# Mutations at the interface of a minibinder and an alcohol dehydrogenase

A phenylalanine on a strand of the target, an iron-containing alcohol dehydrogenase from Burkholderiales, lay against three aromatic rings and a glutamine of a 75-residue helical minibinder. All structures and binding changes described here were computed, not measured.

Target sequence: MSAAMDMAAGMAAIRVFGAVHRYYQGPGALGLVGQVAASLGRQPLLVADQIVGELVFETASAACRRHGLELRWLPVRGQVTRAAVQTLLAAARAGPAPDIVLAAGGGKGVDTGKALARELGARLLVLPTAASNDGPCSKAFVYYDDAHCMESVQFLPRNPDAVLVDTDVLVRAPRALLVSGIGDALCKLYEGAQVRGCGGLNLFGSAGTIAAQQLSTACERVIREDAAEGLDALQGARPTPAFERLTEALVLLSGLAFENSGLSIAHSLTRGLPQAAGTETTLHGLHVGYGLLVQFVLEERSAAFMAGQIAFHRSVGLAVNLAGLGAREVSARSIGQIARATMRSPHIGHFQRPLSVADLETAMHRLEALAAA

Starting binder: MEGLIALLRHYFRFFAGEGLVDDLLDRLDDPEDRGVDDDLREIAREIIAEAPSLTFEELENRIQERAFEAVERMA

A model of the two together, with the target as the first chain:
Amino acid sequence: MSAAMDMAAGMAAIRVFGAVHRYYQGPGALGLVGQVAASLGRQPLLVADQIVGELVFETASAACRRHGLELRWLPVRGQVTRAAVQTLLAAARAGPAPDIVLAAGGGKGVDTGKALARELGARLLVLPTAASNDGPCSKAFVYYDDAHCMESVQFLPRNPDAVLVDTDVLVRAPRALLVSGIGDALCKLYEGAQVRGCGGLNLFGSAGTIAAQQLSTACERVIREDAAEGLDALQGARPTPAFERLTEALVLLSGLAFENSGLSIAHSLTRGLPQAAGTETTLHGLHVGYGLLVQFVLEERSAAFMAGQIAFHRSVGLAVNLAGLGAREVSARSIGQIARATMRSPHIGHFQRPLSVADLETAMHRLEALAAA
Amino acid sequence: MEGLIALLRHYFRFFAGEGLVDDLLDRLDDPEDRGVDDDLREIAREIIAEAPSLTFEELENRIQERAFEAVERMA
């Protein structure tokens, strides 16, 4: 009685740092999947779309067989919807009950596999095939509705049991996906700083940790130092040391930083940007990268800082203005629509001062001018 | 108790905001509307009653789950 009251009362004062249990990265790492899966359970199930499954299933199946496991594959089709997951759940239960899900691919495959693992109560091994976002290490996943709009963000009861990153696979992914990963990850130092400065909470409901600060600092530094050379590795389709460092930053460091620090203006813009027709044609990380530039304007960064940052975004293929995000109309009206929707983000209050729609409009208009210079 | 209610409000805002349930965000921010806070307070009592049978991680997850369920129910 008293102990239960003491625990509940003390929750707000407790710092929480959540992490993937094991992270594996390197050339040929997919070959370890059987050994890793055997440490987690006996009935593995691969959840991947047709393209990703054709890419990984034979190797993964052989690796599982070497450890006495028979791998099944359920193809993912379409968007991550509740109905799609229920269909996959029924299919999974028609065979031996899975106790490990191998969630492979980009965001759709990974999130579908996360959702299915939760429904099954299964252990979760994530196999990203592109460094396109930092979702693989996190406990969060997204459901979409039939109109392809985000319906909800959901949480697993814990972070994945393992993430396994085969850089021989990732280095052959499309360049656009790696650029998106850079945009998604670059912001975490700066968003985390805003959450800390305003006393905000991370995704575990606690104040941020020193570990999260250091991980976000390392993530940003690696991106600055290695993004150009890491992108160049795609031309030869061979992992280089820069590609390995960049991949770790985009998948591991960014994922731990985001969950354990919280988010701010850069991610708030991703809620508002879809109000401008055409922006749905560009990847999430380009929206985040644009949102980071808006955040820097709101932070009143110097003109020299902004020029340097815009040049960096251009150098790695990130958009620096609304036209670059595919917006068909760049006007006071479209900026106003974006600004109003951005204000509804749960992260908008994580900032050094209260913001208004007008503050966002002014910042976006200023960014258009800065990017034109 | 108040700490738990604050955590429930934190996750309620997160889930309502990510789910685009603007009516609930407006209610949460309206000092004259007590409906959301009254519901979250009842949820807090239920969690406290259950807490002796939960590990700390289970308690964290329950807070998140109940906040999400509250958003779904009220939406």
């Amino acid at each position: 009685m008293s102990a239960a009251m003491d625990m509940a009362a003390g929750m707000a004062a407790i710092r929480v740092f959540g992490a993937v249990h094991r992270y594996y990265q390197g050339p040929g790492a997919l070959g370890l999947v059987g050994q890793v899966a055997a440490s987690l359970g006996r009935q593995p199930l691969l959840v991947a779309d047709q393209i990703v499954g054709e890419l990984v299933f034979e190797t993964a199946s052989a690796a599982c067989r070497r450890h006495g496991l028979e791998l099944r594959w359920l193809p993912v089709r379409g968007q991550v919807t509740r109905a799609a997951v229920q269909t996959l759940l029924a299919a999974a239960r028609a065979g031996p009950a899975p106790d490990i899900v191998l969630a492979a691919g980009g965001g759709k495959g990974v999130d579908t596999g996360k959702a299915l693992a939760r429904e099954l109560g299964a252990r979760l091994l994530v196999l990203p095939t592109a460094a396109s976002n930092d979702g693989p290490c996190s406990k969060a996943f997204v459901y979409y509705d039939d109109a392809h709009c985000m319906e909800s963000v959901q949480f697993l009861p814990r972070n994945p049991d393992a993430v396994l990153v085969d850089t021989d696979v990732l280095v052959r992914a499309p360049r656009a996906l790696l650029v998106s990963g850079i945009g998604d990850a670059l912001c975490k130092l700066y968003e985390g700083a805003q959450v800390r400065g305003c006393g905000g909470l991370n995704l575990f409901g606690s104040a941020g940790t020193i570990a999260a600060q250091q991980l976000s600092t390392a993530c940003e530094r690696v991106i600055r130092e290695d993004a150009a050379e890491g992108l160049d590795a795609l031309q030869g389709a061979r992992p280089t040391p820069a590609f390995e460092r960049l991949t770790e930053a985009l998948v591991l460091l960014s994922g731990l930083a985001f969950e354990n620090s919280g988010l701010s203006i850069a991610h708030s813009l991703t809620r508002g940007l879809p109000q401008a027709a055409g922006t749905e044609t560009t990847l999430h990380g380009l929206h985040v990268g644009y949102g980071l530039l808006v955040q820097f304007v709101l932070e009143e960064r110097s003109a020299a800082f902004m020029a340097g940052q815009i040049a960096f975004h251009r150098s790695v293929g990130l958009a620096v203005n609304l036209a670059g995000l595919g917006a068909r109309e760049v006007s006071a009206r479209s900026i106003g629509q974006i600004a109003r929707a951005t204000m509804r983000s749960p992260h908008i209050g994580h900032f050094q001062r209260p913001l208004s729609v007008a503050d966002l409009e002014t910042a976006m208009h200023r960014l258009e001018a800065l990017a034109a210079a | 108790m108040e700490g738990l209610i604050a955590l429930l409000r934190h996750y309620f805002r997160f889930f309502a905001g990510e789910g685009l349930v603007d009516d609930l965000l407006d209610r949460l921010d309206d000092p004259e509307d007590r409906g959301v806070d009254d519901d979250l307070r009842e949820i807090a009592r239920e969690i406290i009653a259950e807490a002796p049978s939960l590990t700390f991680e289970e308690l964290e997850n329950r807070i998140q789950e109940r906040a999400f369920e509250a958003v779904e129910r009220m939406a």

Around that residue, F155, the target presented a methionine-rich helix, several loops, and the arginines R271 and R344. Each mutant was built on and compared with the incumbent, the best design up to that point.

## G3->L + F56->W

Binder G3, in helix 1, grazed target A12, while F56, in helix 4, rested against target M7, M11 and I14. Computed binding went down sharply. No reliable pose emerged, leaving the responsible mutation unidentified.

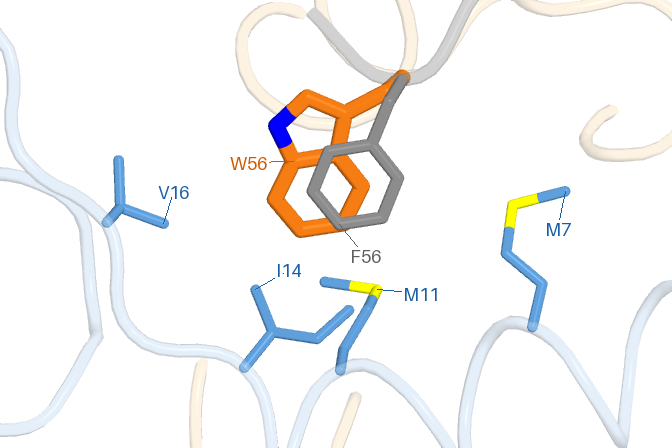
F56->W beside target M7, M11 and I14, with the old side chain gray, the new one orange and target residues blue. Throughout, dashed lines are the polar contacts of just the one model drawn; some don't hold up in repeat predictions, and the text doesn't count them.

## R13->K + E60->H

In the binder, R13 of helix 1 brushed target P346, and E60 of helix 4 lay against target M11. Computed binding stayed about level, and neither mutation was kept. K13 remained peripheral, while H60 retained M11 and added packing and a backbone hydrogen bond with target F204, without net benefit to the pair.

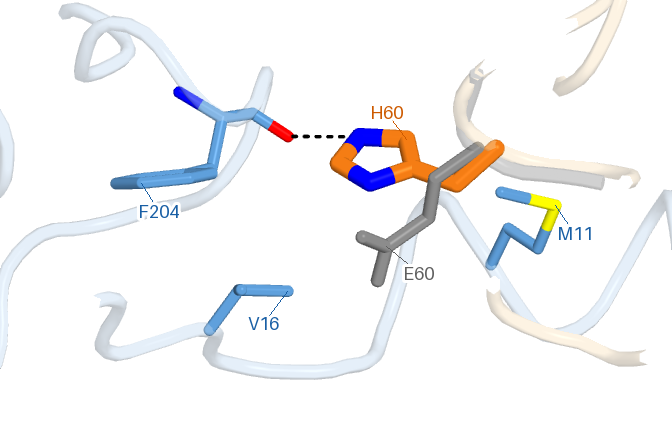
E60->H with target M11, V16 and F204.

## G17->S + E42->R

The backbone of binder G17, in helix 1, hydrogen-bonded to target R271; E42, in helix 3, had no stable partner on the target. With both replaced, computed binding went down. The binder could not be placed with confidence. Glycine may have permitted a backbone shape less accessible to serine, but the charge reversal could also have been responsible.

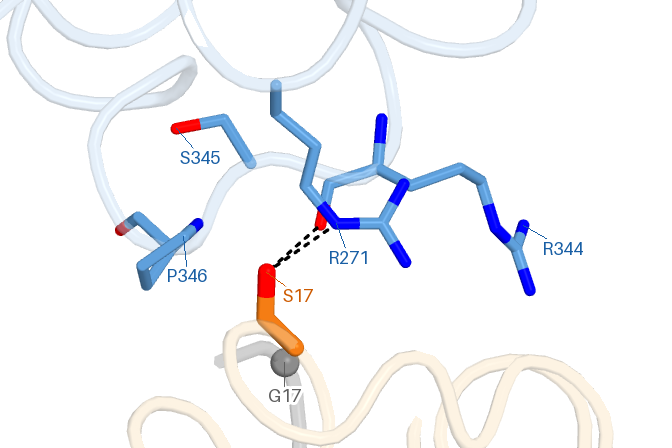
G17->S near target R271, R344 and P346.

## E60->Q

Binder E60, lying against target M11, was exchanged for its neutral amide. Computed binding went up, and this mutant became the incumbent. Q60 hydrogen-bonded to the backbone of target F204, while packing against M11 was lost both here and at binder L7. Glutamine can donate a hydrogen bond to a backbone carbonyl, which charged glutamate cannot. Histidine had also reached this backbone, however, so glutamine's shape may have mattered, or R13->K may have masked a gain.

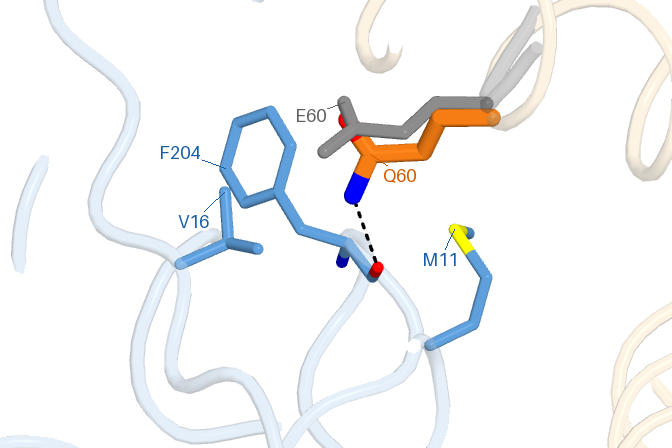
E60->Q with target M11, V16 and F204.

## Y11->W + I48->A

Binder Y11, in helix 1, contacted target F155 and hydrogen-bonded to the loop backbone at L203, F204 and G205. Binder I48, in helix 3, met target M5. The pair sent computed binding up, and both mutations were carried forward.

W11 gave up the hydrogen bonds and lay against target F155, L203 and G205, while A48 only skimmed target A4 and M5. Binder Q64 gained a hydrogen bond to the L203 backbone, binder E18 replaced D22 as the salt-bridge partner of R271, and binder L7 loosened from G205. The broader indole plausibly covered the loop better, though its effect was not isolated.

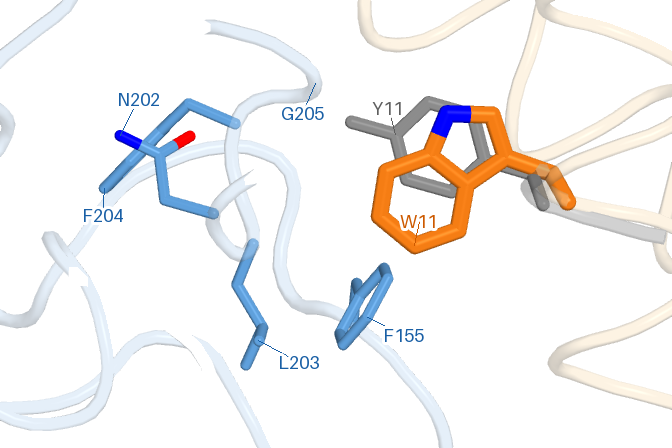
Y11->W with target F155 and residues N202 to G205.

## F14->H + F68->Y

Binder F14, in helix 1, sat among target V153, F155, P346 and H347, and F68, in helix 4, lay along target S152 and Q154. Computed binding went far down, and no dependable pose was found. A polar imidazole probably suited the largely nonpolar surroundings of position 14 poorly, although the added hydroxyl at 68 could have contributed.

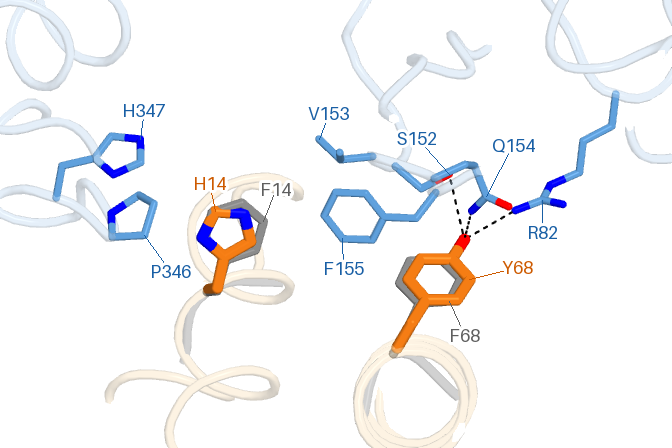
F14->H + F68->Y with target S152 to F155, P346 and H347.

## L7->N + L59->F

Binder L7, in helix 1, lightly touched target M11, L201 and G205, whereas L59, in helix 4, pressed against target M7 and M11. This combination drove computed binding steeply down. Without a trustworthy pose, added polarity at 7 and crowding at 59 both remained possible causes.

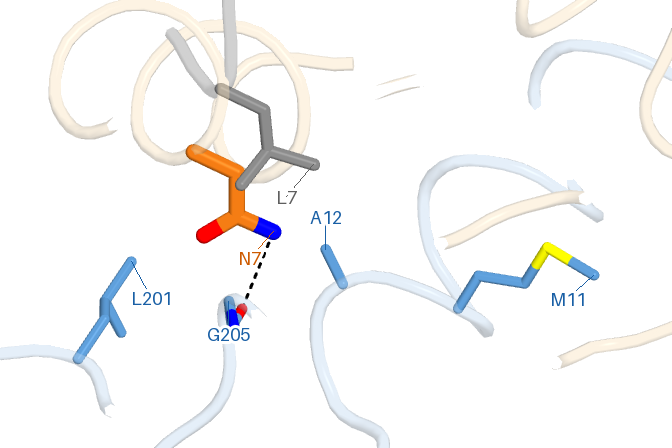
L7->N near target M11, L201 and G205.

## E18->Y + L20->K

Binder E18, in helix 1, touched target V153 and P346, hydrogen-bonded to H347, and held R271 through its backbone and a salt bridge. The binder's loop residue L20 also leaned on R271. Computed binding went up, and the incumbent acquired both mutations.

Y18 preserved the hydrogen bond to target H347 and packed against M150, V153, P346 and H347. K20 still lay against R271, which regained its salt bridge with binder D22. Tyrosine likely helped by combining a hydrogen-bonding tip with more nonpolar surface, but lysine's share could not be separated.

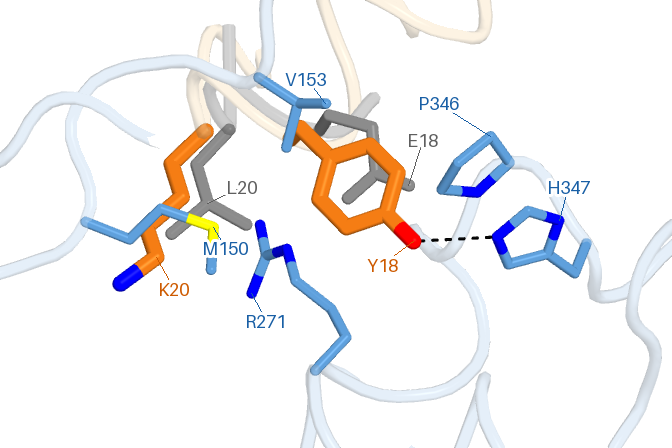
E18->Y + L20->K with target M150, V153, R271, P346 and H347.

## E57->F

Binder E57, in helix 4, made only glancing contact with target P157 and R158. Computed binding went down by a large margin. F57 hardly reached P157, and binder N61 stopped packing against that proline. New contacts from binder A51 to target A4 and from binder F56 to target V16 did not compensate. Glutamate may have supplied a longer-range attraction to R158.

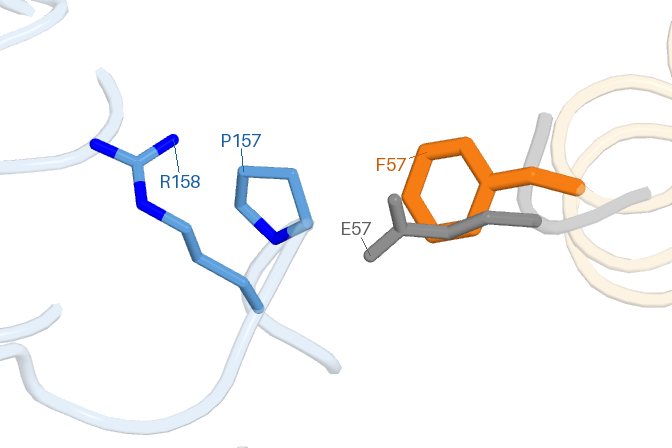
E57->F beside target P157 and R158.

## L59->G

Here the binder lost the L59 side chain that had rested on target M7 and M11. Computed binding went down. G59 scarcely touched M7, although binder L7 and A51 gained packing against target M11 and A4, respectively. Lost hydrophobic contact and glycine's low helix propensity were both plausible causes.

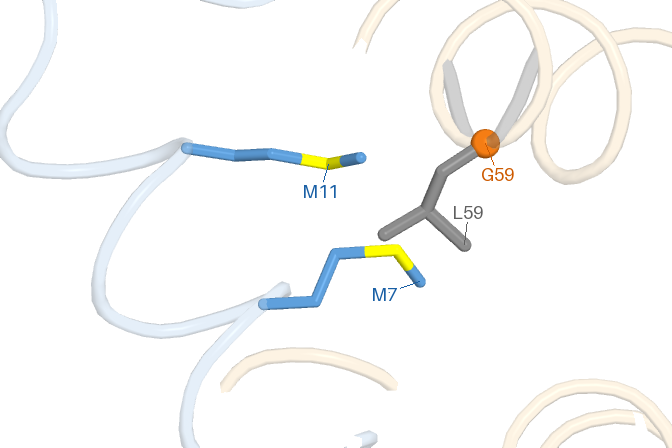
L59->G beside target M7 and M11.

## E57->M

Methionine replaced binder E57 at the fringe of target P157 and R158. The change brought computed binding down, though less than phenylalanine had. M57 merely brushed P157, and binder N61 again lost its packing there, while binder Q60 gained packing against target F204. Both replacements suggested that an uncharged, hydrophobic residue at 57 unsettled this edge of the interface.

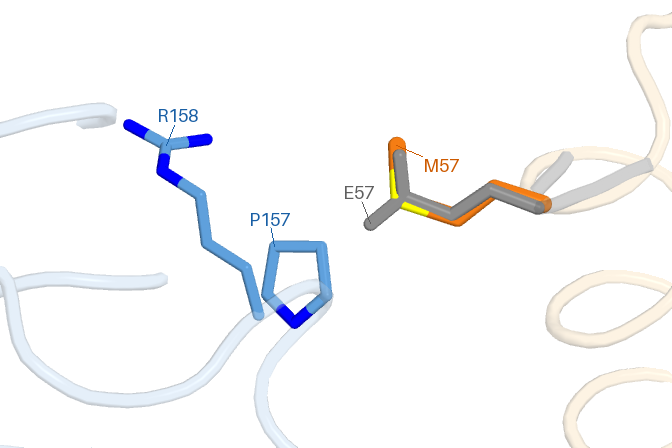
E57->M beside target P157 and R158.

## E2->D + F14->A

In binder helix 1, E2 grazed target M5, and F14 occupied the patch formed by target V153, F155, P346 and H347. Computed binding went down heavily, with no credible pose. Loss of the phenyl ring was the likelier cause, consistent with the F14->H mutant, although position 14 was never changed alone.

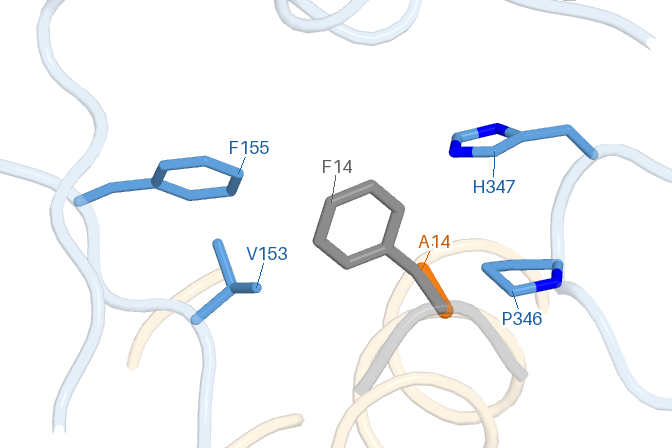
F14->A among target V153, F155, P346 and H347.

## F15->Y + F56->V

Binder F15, in helix 1, contacted target F155, while F56 covered target M11 and I14. For this pair, computed binding went down. Y15 retained F155, but V56 only just reached target M7. Binder L59 shifted from target M7 to A8, I63 lost target M11, Q64 lost its bond to target L203, and P52 gained target A4. Valine was probably too small for this surface, though an effect of Y15 could not be excluded.

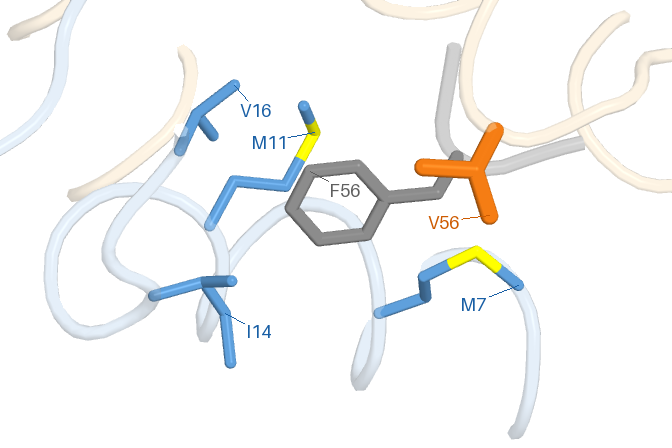
F56->V with target M7, M11 and I14.

## The final design and the target's preferences

The best design carried Y11->W + E18->Y + L20->K + I48->A + E60->Q. Its computed binding was far above that of the starting binder, and its interface was predicted with confidence.

Final binder: MEGLIALLRHWFRFFAGYGKVDDLLDRLDDPEDRGVDDDLREIAREIAAEAPSLTFEELQNRIQERAFEAVERMA

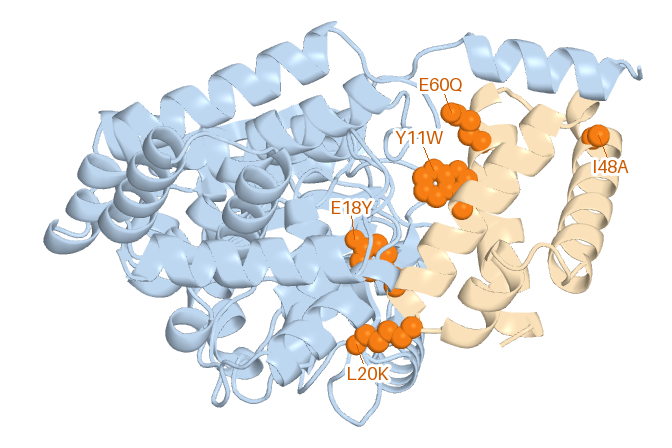
The final complex, with the target pale blue, the binder pale orange and side chains differing from the start as orange spheres.

The predictions favored an aromatic face on binder helix 1, with W11, F14 and F15 around target F155, and Y18 hydrogen-bonded to target H347. On helix 4, they favored hydrophobic F56, L59 and I63 against target M11, glutamine at 60 for the target F204 backbone, and glutamate at 57. Binder D22, D26 and E72 paired with target R271, R344 and R82, respectively, but were never varied.

Single mutations argued against hydrophobic residues at binder position 57 and glycine at 59. Paired mutations argued, less directly, against replacing F14 or G17 and against making F56 larger or smaller.